The target was a CopC domain-containing protein from an unclassified Bdellovibrio, possibly one domain of a longer chain, and the binder was a 113-residue nanobody.

Target sequence: MKNGLLTVLLMFFTSHAFAHAHLQKSEPLKDAQVSKLPDKVVLTFSEDVELAMSKIEVRRQSDHTTLSTGPITHSNEQKNTMEVRITPDANGGSAKYEVQWKAVGTDSHPMKGSYIFTVVTEKK

Starting nanobody: QVQLQESGGGLVQAGGSLRLSCAASGNTDSILRMGWYRQAPGKEREFVAAINIFGTIDYADSVKGRFTISRDNAKNTVYLQMNSLKPEDTAVYYCASNSPRYWGQGTQVTVSS

Folding the sequences together gives this model.
Amino acid sequence: MKNGLLTVLLMFFTSHAFAHAHLQKSEPLKDAQVSKLPDKVVLTFSEDVELAMSKIEVRRQSDHTTLSTGPITHSNEQKNTMEVRITPDANGGSAKYEVQWKAVGTDSHPMKGSYIFTVVTEKK
Amino acid sequence: QVQLQESGGGLVQAGGSLRLSCAASGNTDSILRMGWYRQAPGKEREFVAAINIFGTIDYADSVKGRFTISRDNAKNTVYLQMNSLKPEDTAVYYCASNSPRYWGQGTQVTVSS
Repeated sequence: MKNGLLTVLLMFFTSHAFAHAHLQKSEPLKDAQVSKLPDKVVLTFSEDVELAMSKIEVRRQSDHTTLSTGPITHSNEQKNTMEVRITPDANGGSAKYEVQWKAVGTDSHPMKGSYIFTVVTEKK
Repeated sequence: QVQLQESGGGLVQAGGSLRLSCAASGNTDSILRMGWYRQAPGKEREFVAAINIFGTIDYADSVKGRFTISRDNAKNTVYLQMNSLKPEDTAVYYCASNSPRYWGQGTQVTVSS
């Protein structure tokens, strides 16, 4: 009598089909041209992010100024988002702004990225 | 709260070098960018150099190629290596952080001709 030992290779299907967070969209959109400096930046990721380890910087390229921002929060309590409010300054004419970010997903893997948006104020 | 302490200023002849240090203490995890501004007598404070937590470096055009900013993350300290100094580099140099903004008390750099 021969017992066939079926070797069951248990494939662990991790519920984590993606390895770490990546940026899905931003407000302003990457490469957007807007008529005024927005009140906030919102980043949306492919998974939930841990705010405590996450960072966002908004920098005006023309004069090297880092804009003042409030704390990082979730936008509308959506845990896959990061939001910072921007405090306008007196030098906020037409300029390019670079957003640099670090996000840490729930799997503890950090991701970094950057993008640019442009403020184009109308000249008289 | 964050405290910024500059050191390394002094008197140097034109063509000489100085290295400034800025040590940050307190809630340093909140600092995204640190850098240097300077103010000469009778002039407005002007940007010199900065480095952020992502490694992005910015220089004012007037110092490119002569000044080098660097950061020691373990010490929460930024350095400004100033080479080929000119009399127009004479100023009080202030360390500054961004988001939130804090200022050091300043260190005098004097370049004699």

The target site comprised strand residues Lys55 to Glu57, Arg59, His64 to Thr66 and Gln100 to Lys102, with loop residues Asp63, Ser68 to Gly70 and Thr87. Numbering runs sequentially along each chain rather than by an antibody scheme, and all mutations were in the nanobody.

Every structure was modeled, and every binding outcome was a prediction from those models, not a measurement. The starting nanobody, the first working design, had no reliable placement on the target.

## Variant 1

R33H in CDR1, with I53S and T56Y in CDR2, was predicted to be deleterious. Neither this variant nor the start docked convincingly, so contacts could not explain the difference. The start remained the working design.

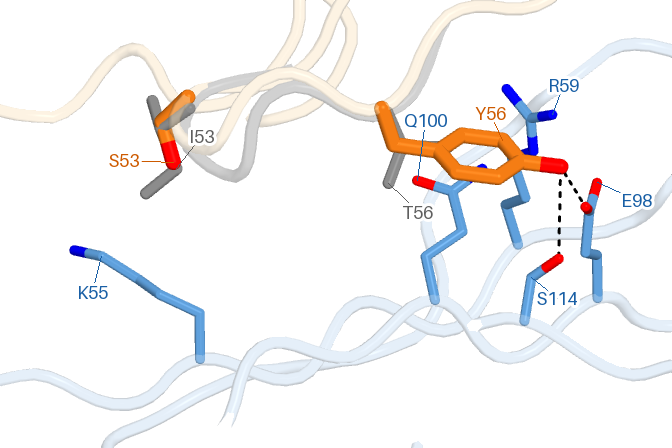
T56Y and I53S near target Lys55, Arg59 and Gln100, with the old binder laid onto the new pose (old side chains gray, new ones orange, target residues blue). Only one of the repeated predictions is pictured each time, with dashes for its possible hydrogen bonds; the description keeps to bonds found in a majority of the models.

## Variant 2

With N52D and F54Y in CDR2 and S99E in CDR3, predicted affinity was lower. The added acids and hydroxyl yielded no dependable complex to interpret, and were dropped.

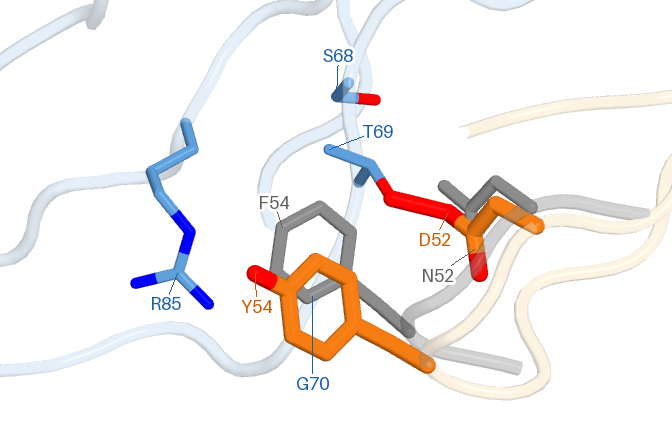
F54Y and N52D near target Ser68, Thr69 and Arg85, with the old binder laid onto the new pose.

## Variant 3

D58I in CDR2 and P100K in CDR3 were together predicted to be beneficial. A defined complex emerged, in which binder Ile58 lay against target His64 and binder Lys100 formed a salt bridge with target Asp63. A nonpolar contact beside a complementary charge pair plausibly anchored the nanobody, though their shares could not be separated. This became the working design.

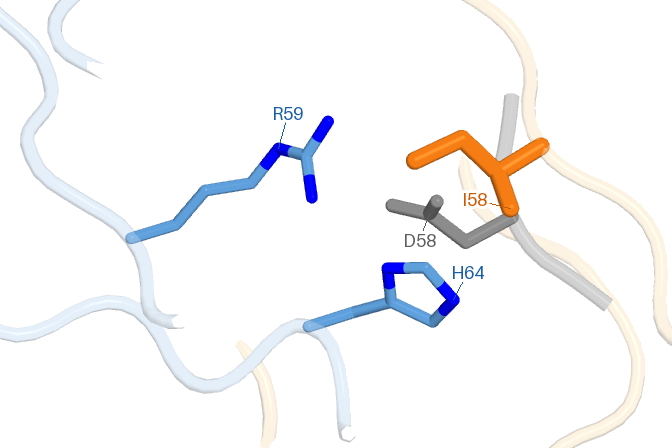
D58I beside target Arg59 and His64.

## Variant 4

F54Y, I58P and N98Q gave much lower predicted affinity and were discarded. Binder Phe54 had rested on target Lys55, Glu57 and Gln100 to Lys102, while CDR3 Asn98 only grazed target Thr66. The variant had no settled orientation, perhaps because the hydroxyl was hard to accommodate or proline distorted the stretch facing target His64.

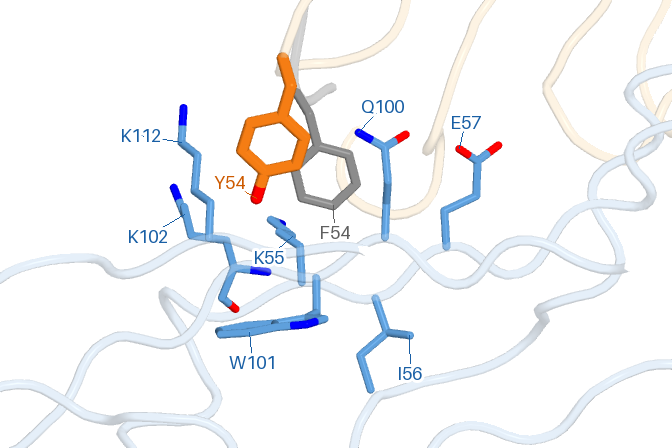
F54Y laid onto the earlier pose, near target Lys55, Glu57 and Trp101.

## Variant 5

The combination of I53D, F54H and S99L was predicted to be strongly deleterious, and was not kept. Binder Ile53 had leaned on target Lys55, and binder Ser99 had hydrogen-bonded to the backbone of target His64 and Thr66. No credible complex remained. Polar replacements at 53 and 54 may have weakened packing along the hydrocarbon stems of the target's lysines.

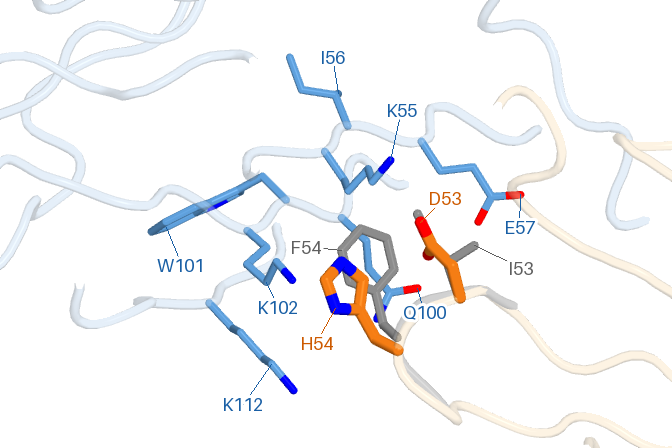
F54H and I53D laid onto the earlier pose, near target Lys55, Gln100 and Lys102.

## Variant 6

Predicted affinity fell sharply with I53L, F54L and S99A. These conservative changes removed the binder's ring at 54 and hydroxyl at 99, both of which had contacted the target, and the placement became uncertain. Hydrophobicity alone seemed insufficient, and the working design stood.

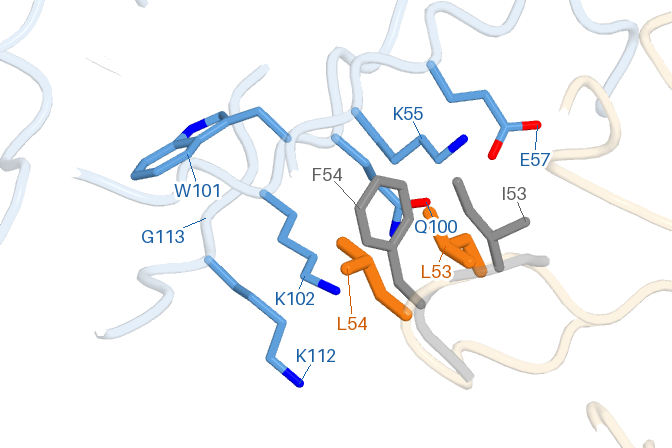
F54L and I53L near target Lys55, Trp101 and Lys102.

## Variant 7

N98Y and S99G, neighbors in CDR3, were predicted to be highly deleterious. Where the binder had lain along target His64 to Thr66, the model no longer supported a definite interface. Tyrosine's bulk or glycine's flexibility could have unsettled the loop, and neither was retained.

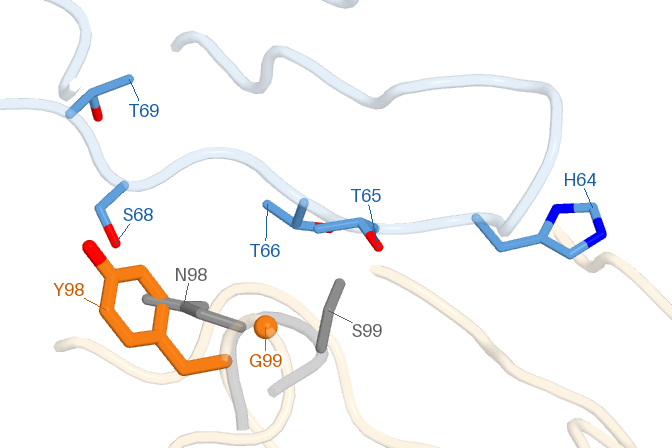
N98Y and S99G near target His64, Thr65 and Thr66.

## Variant 8

For I53F, N98L and R101K, predicted affinity was far lower. Binder Arg101 in CDR3 had donated a hydrogen bond to the backbone of target Thr66, which lysine might not reproduce despite its matching charge. With no trustworthy complex, the cause stayed open and the set was dropped.

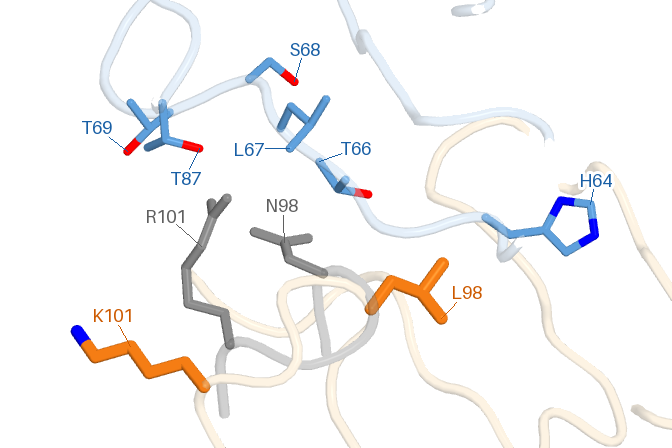
R101K and N98L near target Thr66, Leu67 and Thr87.

## Variant 9

Combining I53F, F54L and S99V raised predicted affinity. Binder Phe53 reached beyond target Lys55 to Glu57, Trp101 and Lys102, covering much of Phe54's former patch, while binder Leu54 met target Gln100 and Lys112. Binder Val99 gave up serine's hydrogen bonds but packed against target His64 and Thr65. CDR1 gained contacts too, including a backbone hydrogen bond from Ile31 to target Lys55.

F54L had also appeared in variant 6, so a neighboring ring may have compensated here for the one removed. All three mutations entered the working design.

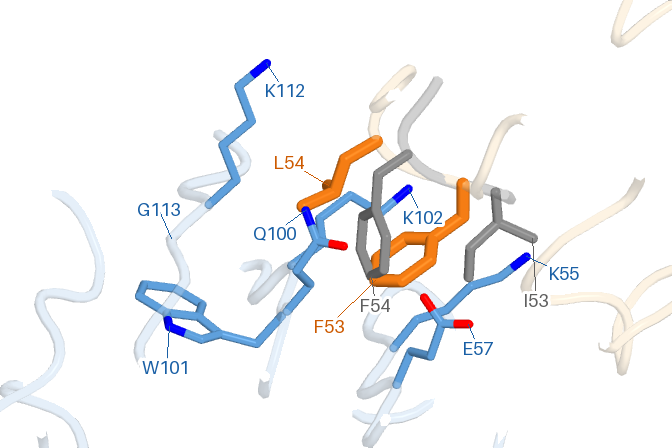
F54L and I53F near target Lys55, Glu57, Trp101 and Lys112.

## Variant 10

F53R, L54N and V99T were predicted to be severely deleterious and were set aside. All three made nonpolar contact residues more polar, and the binder lost its defined position. Arginine may also have been repelled by target Lys55 and Lys102.

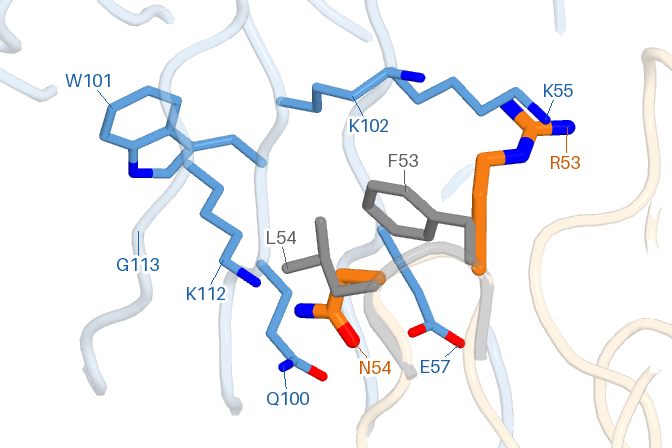
F53R and L54N laid onto the earlier pose, near target Lys55, Lys102 and Lys112.

## Variant 11

With L32F in CDR1, L54F and V99G, predicted affinity was much higher. Binder Leu32 had touched target Lys55 and Glu57, whereas Phe32 spanned Glu57, Thr66, Ser68 and Thr69. The restored binder Phe54 covered target Lys55, Ile56 and Gln100 to Lys102, and Gly99 merely brushed target His64 to Thr66.

Binder Phe53 left target Trp101 but took over from Ile31 in making a backbone hydrogen bond to Lys55. Framework Tyr37 gained a hydrogen bond to the backbone of target Asp63. Broad aromatic packing, with glycine perhaps letting CDR3 settle closer, could explain the gain. This became the working design.

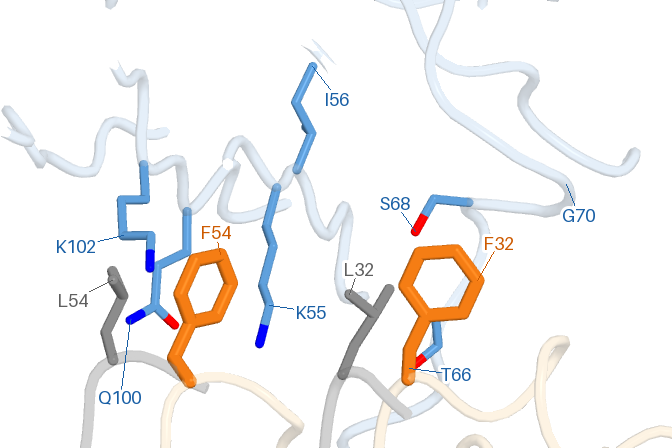
L54F and L32F near target Lys55, Thr66, Ser68 and Lys102.

## Variant 12

Reverting two positions with I58D and G99S was predicted to be strongly deleterious. The binder lost isoleucine's nonpolar surface against target His64, and no reliable docking survived. Serine had been accommodated in variant 3, so any difficulty with it presumably depended on the remodeled interface. The working design was unchanged.

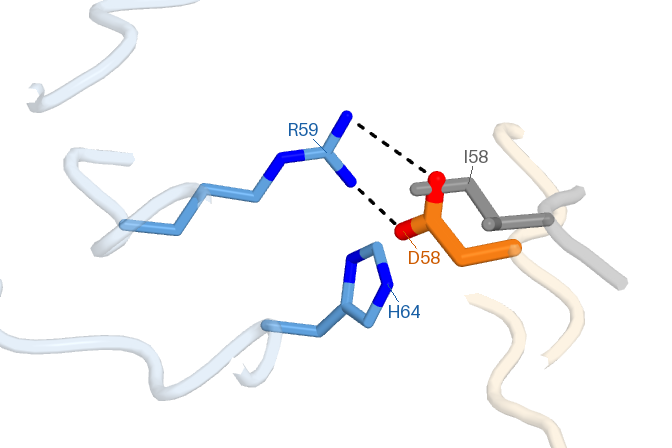
I58D beside target Arg59 and His64.

## Variant 13

R33Y, N98S and G99S lowered predicted affinity greatly and were rejected. Binder Arg33 had formed a salt bridge with target Glu57, despite lying near the like-charged Arg59, and binder Asn98 had paired backbone to backbone with target Thr66. Losing the charge pair or reshaping CDR3 might explain why the complex became ill-defined.

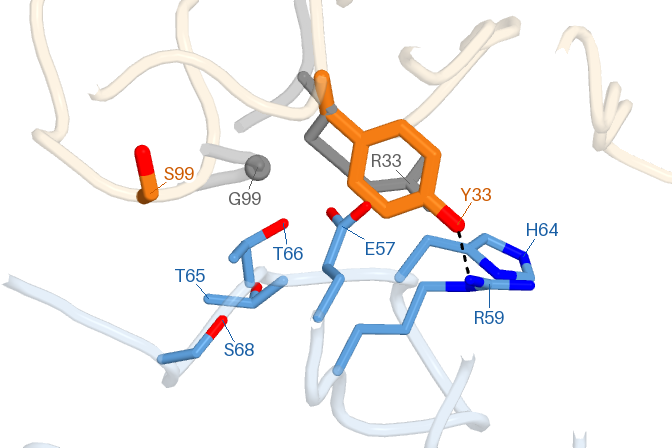
R33Y and G99S near target Glu57, Arg59 and Thr66.

## Variant 14

Predicted affinity was far lower for T56L with G99N. Leucine could not replace the hydrogen bond from binder Thr56 to target Gln100, and asparagine added bulk facing target His64 to Thr66. Either might account for the absence of a convincing complex, and neither was kept.

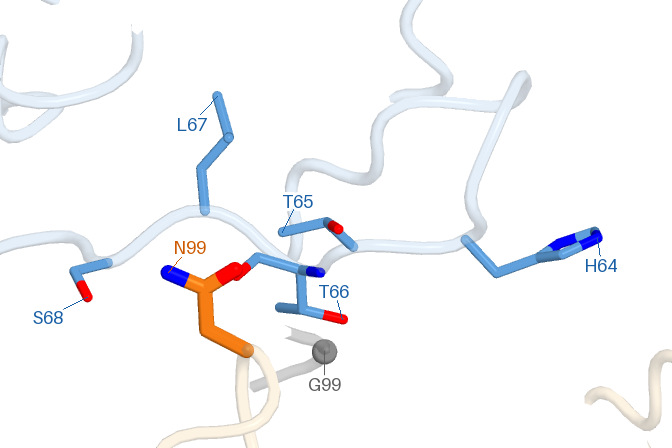
G99N near target His64, Thr65 and Thr66.

## Variant 15

F32L, I58D and K100P, all returns to starting residues, were predicted to be very deleterious. The nanobody stayed docked but shifted. Binder Leu32 touched only target Lys55, and binder Pro100 kept neither lysine's salt bridge with target Asp63 nor its backbone hydrogen bond to Thr65.

Binder Asp58 still met target His64 and gained a salt bridge with Arg59, while the rings at 53 and 54 exchanged some partners. The new charge pair apparently did not offset the losses, so the working design stood.

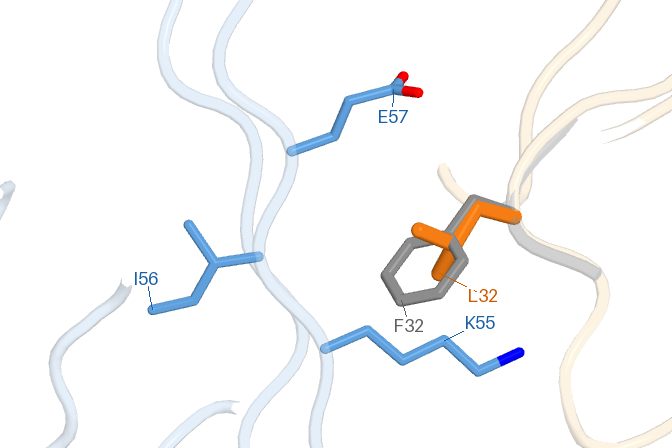
F32L near target Lys55, Ile56 and Glu57, with the old binder laid onto the new pose.

## Variant 16

F54Y, T56H and N98H brought a large drop in predicted affinity and were not adopted. They altered the binder's ring against target Trp101, its hydrogen-bond partner for Gln100 and its contact with Thr66. The orientation became uncertain, possibly because larger side chains crowded these spots.

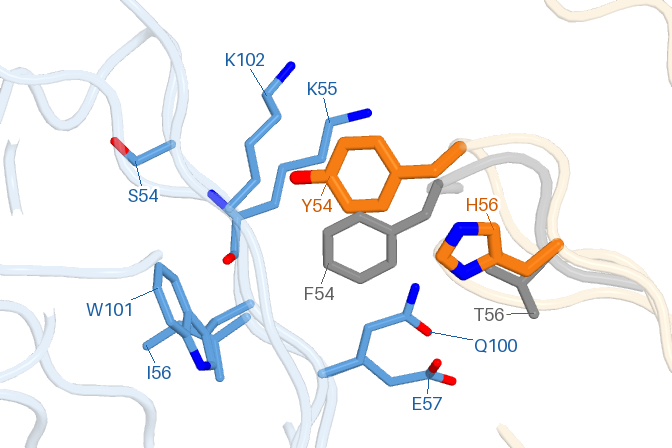
F54Y and T56H laid onto the earlier pose, near target Lys55, Gln100 and Trp101.

## Variant 17

Together, F32H, R33E and R101A were predicted to be heavily deleterious, and were discarded. Binder Arg101 had only skimmed target Thr65, Thr66 and Thr87, so the CDR1 changes seemed likelier causes of the unresolved docking. Histidine made the ring at 32 more polar, and glutamate replaced attraction to target Glu57 with probable repulsion.

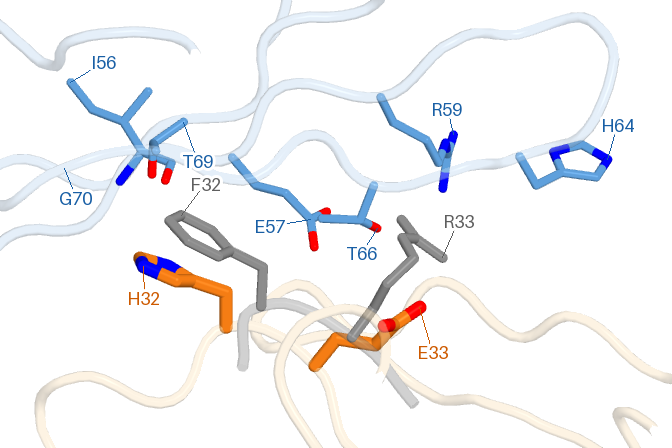
F32H and R33E laid onto the earlier pose, near target Glu57, Arg59 and Thr66.

## What the predictions favored

Variant 11 was the best design, with a confidently modeled interface and far higher predicted affinity than the start. It carried L32F, I53F, D58I, S99G and P100K.

Final nanobody: QVQLQESGGGLVQAGGSLRLSCAASGNTDSIFRMGWYRQAPGKEREFVAAINFFGTIIYADSVKGRFTISRDNAKNTVYLQMNSLKPEDTAVYYCASNGKRYWGQGTQVTVSS

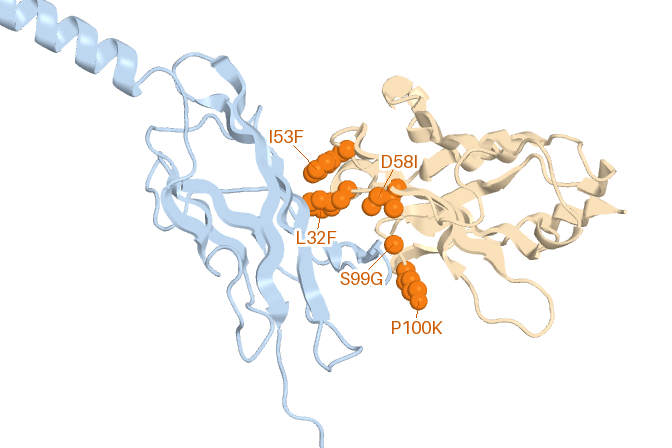
The final complex, with the target pale blue, the binder pale orange and side chains differing from the start as orange spheres.

The predictions favored phenylalanines at binder positions 32, 53 and 54, spread over target Lys55 to Glu57, Thr66, Ser68, Thr69 and Gln100 to Lys102. Binder Ile58 and framework Phe47 supplied nonpolar packing against target His64. Positive side chains at binder 33 and 100 complemented target Glu57 and Asp63.

Small polar binder residues completed the fit: Asn52 hydrogen-bonded to target Glu57 and Gln100, and Thr56 to Gln100. Binder Tyr37, Phe53, Asn98 and Lys100 made hydrogen bonds involving backbone atoms. Glycine at 99 suited the final arrangement, although serine and valine had served earlier.

Because mutations always came in groups, the cautions applied to combinations. The predictions disfavored those that put polar groups at 32, 53 or 54, replaced Ile58, Thr56 or Asn98, removed the positive charge at 33 or 100, or enlarged Gly99 once all three phenylalanines were in place.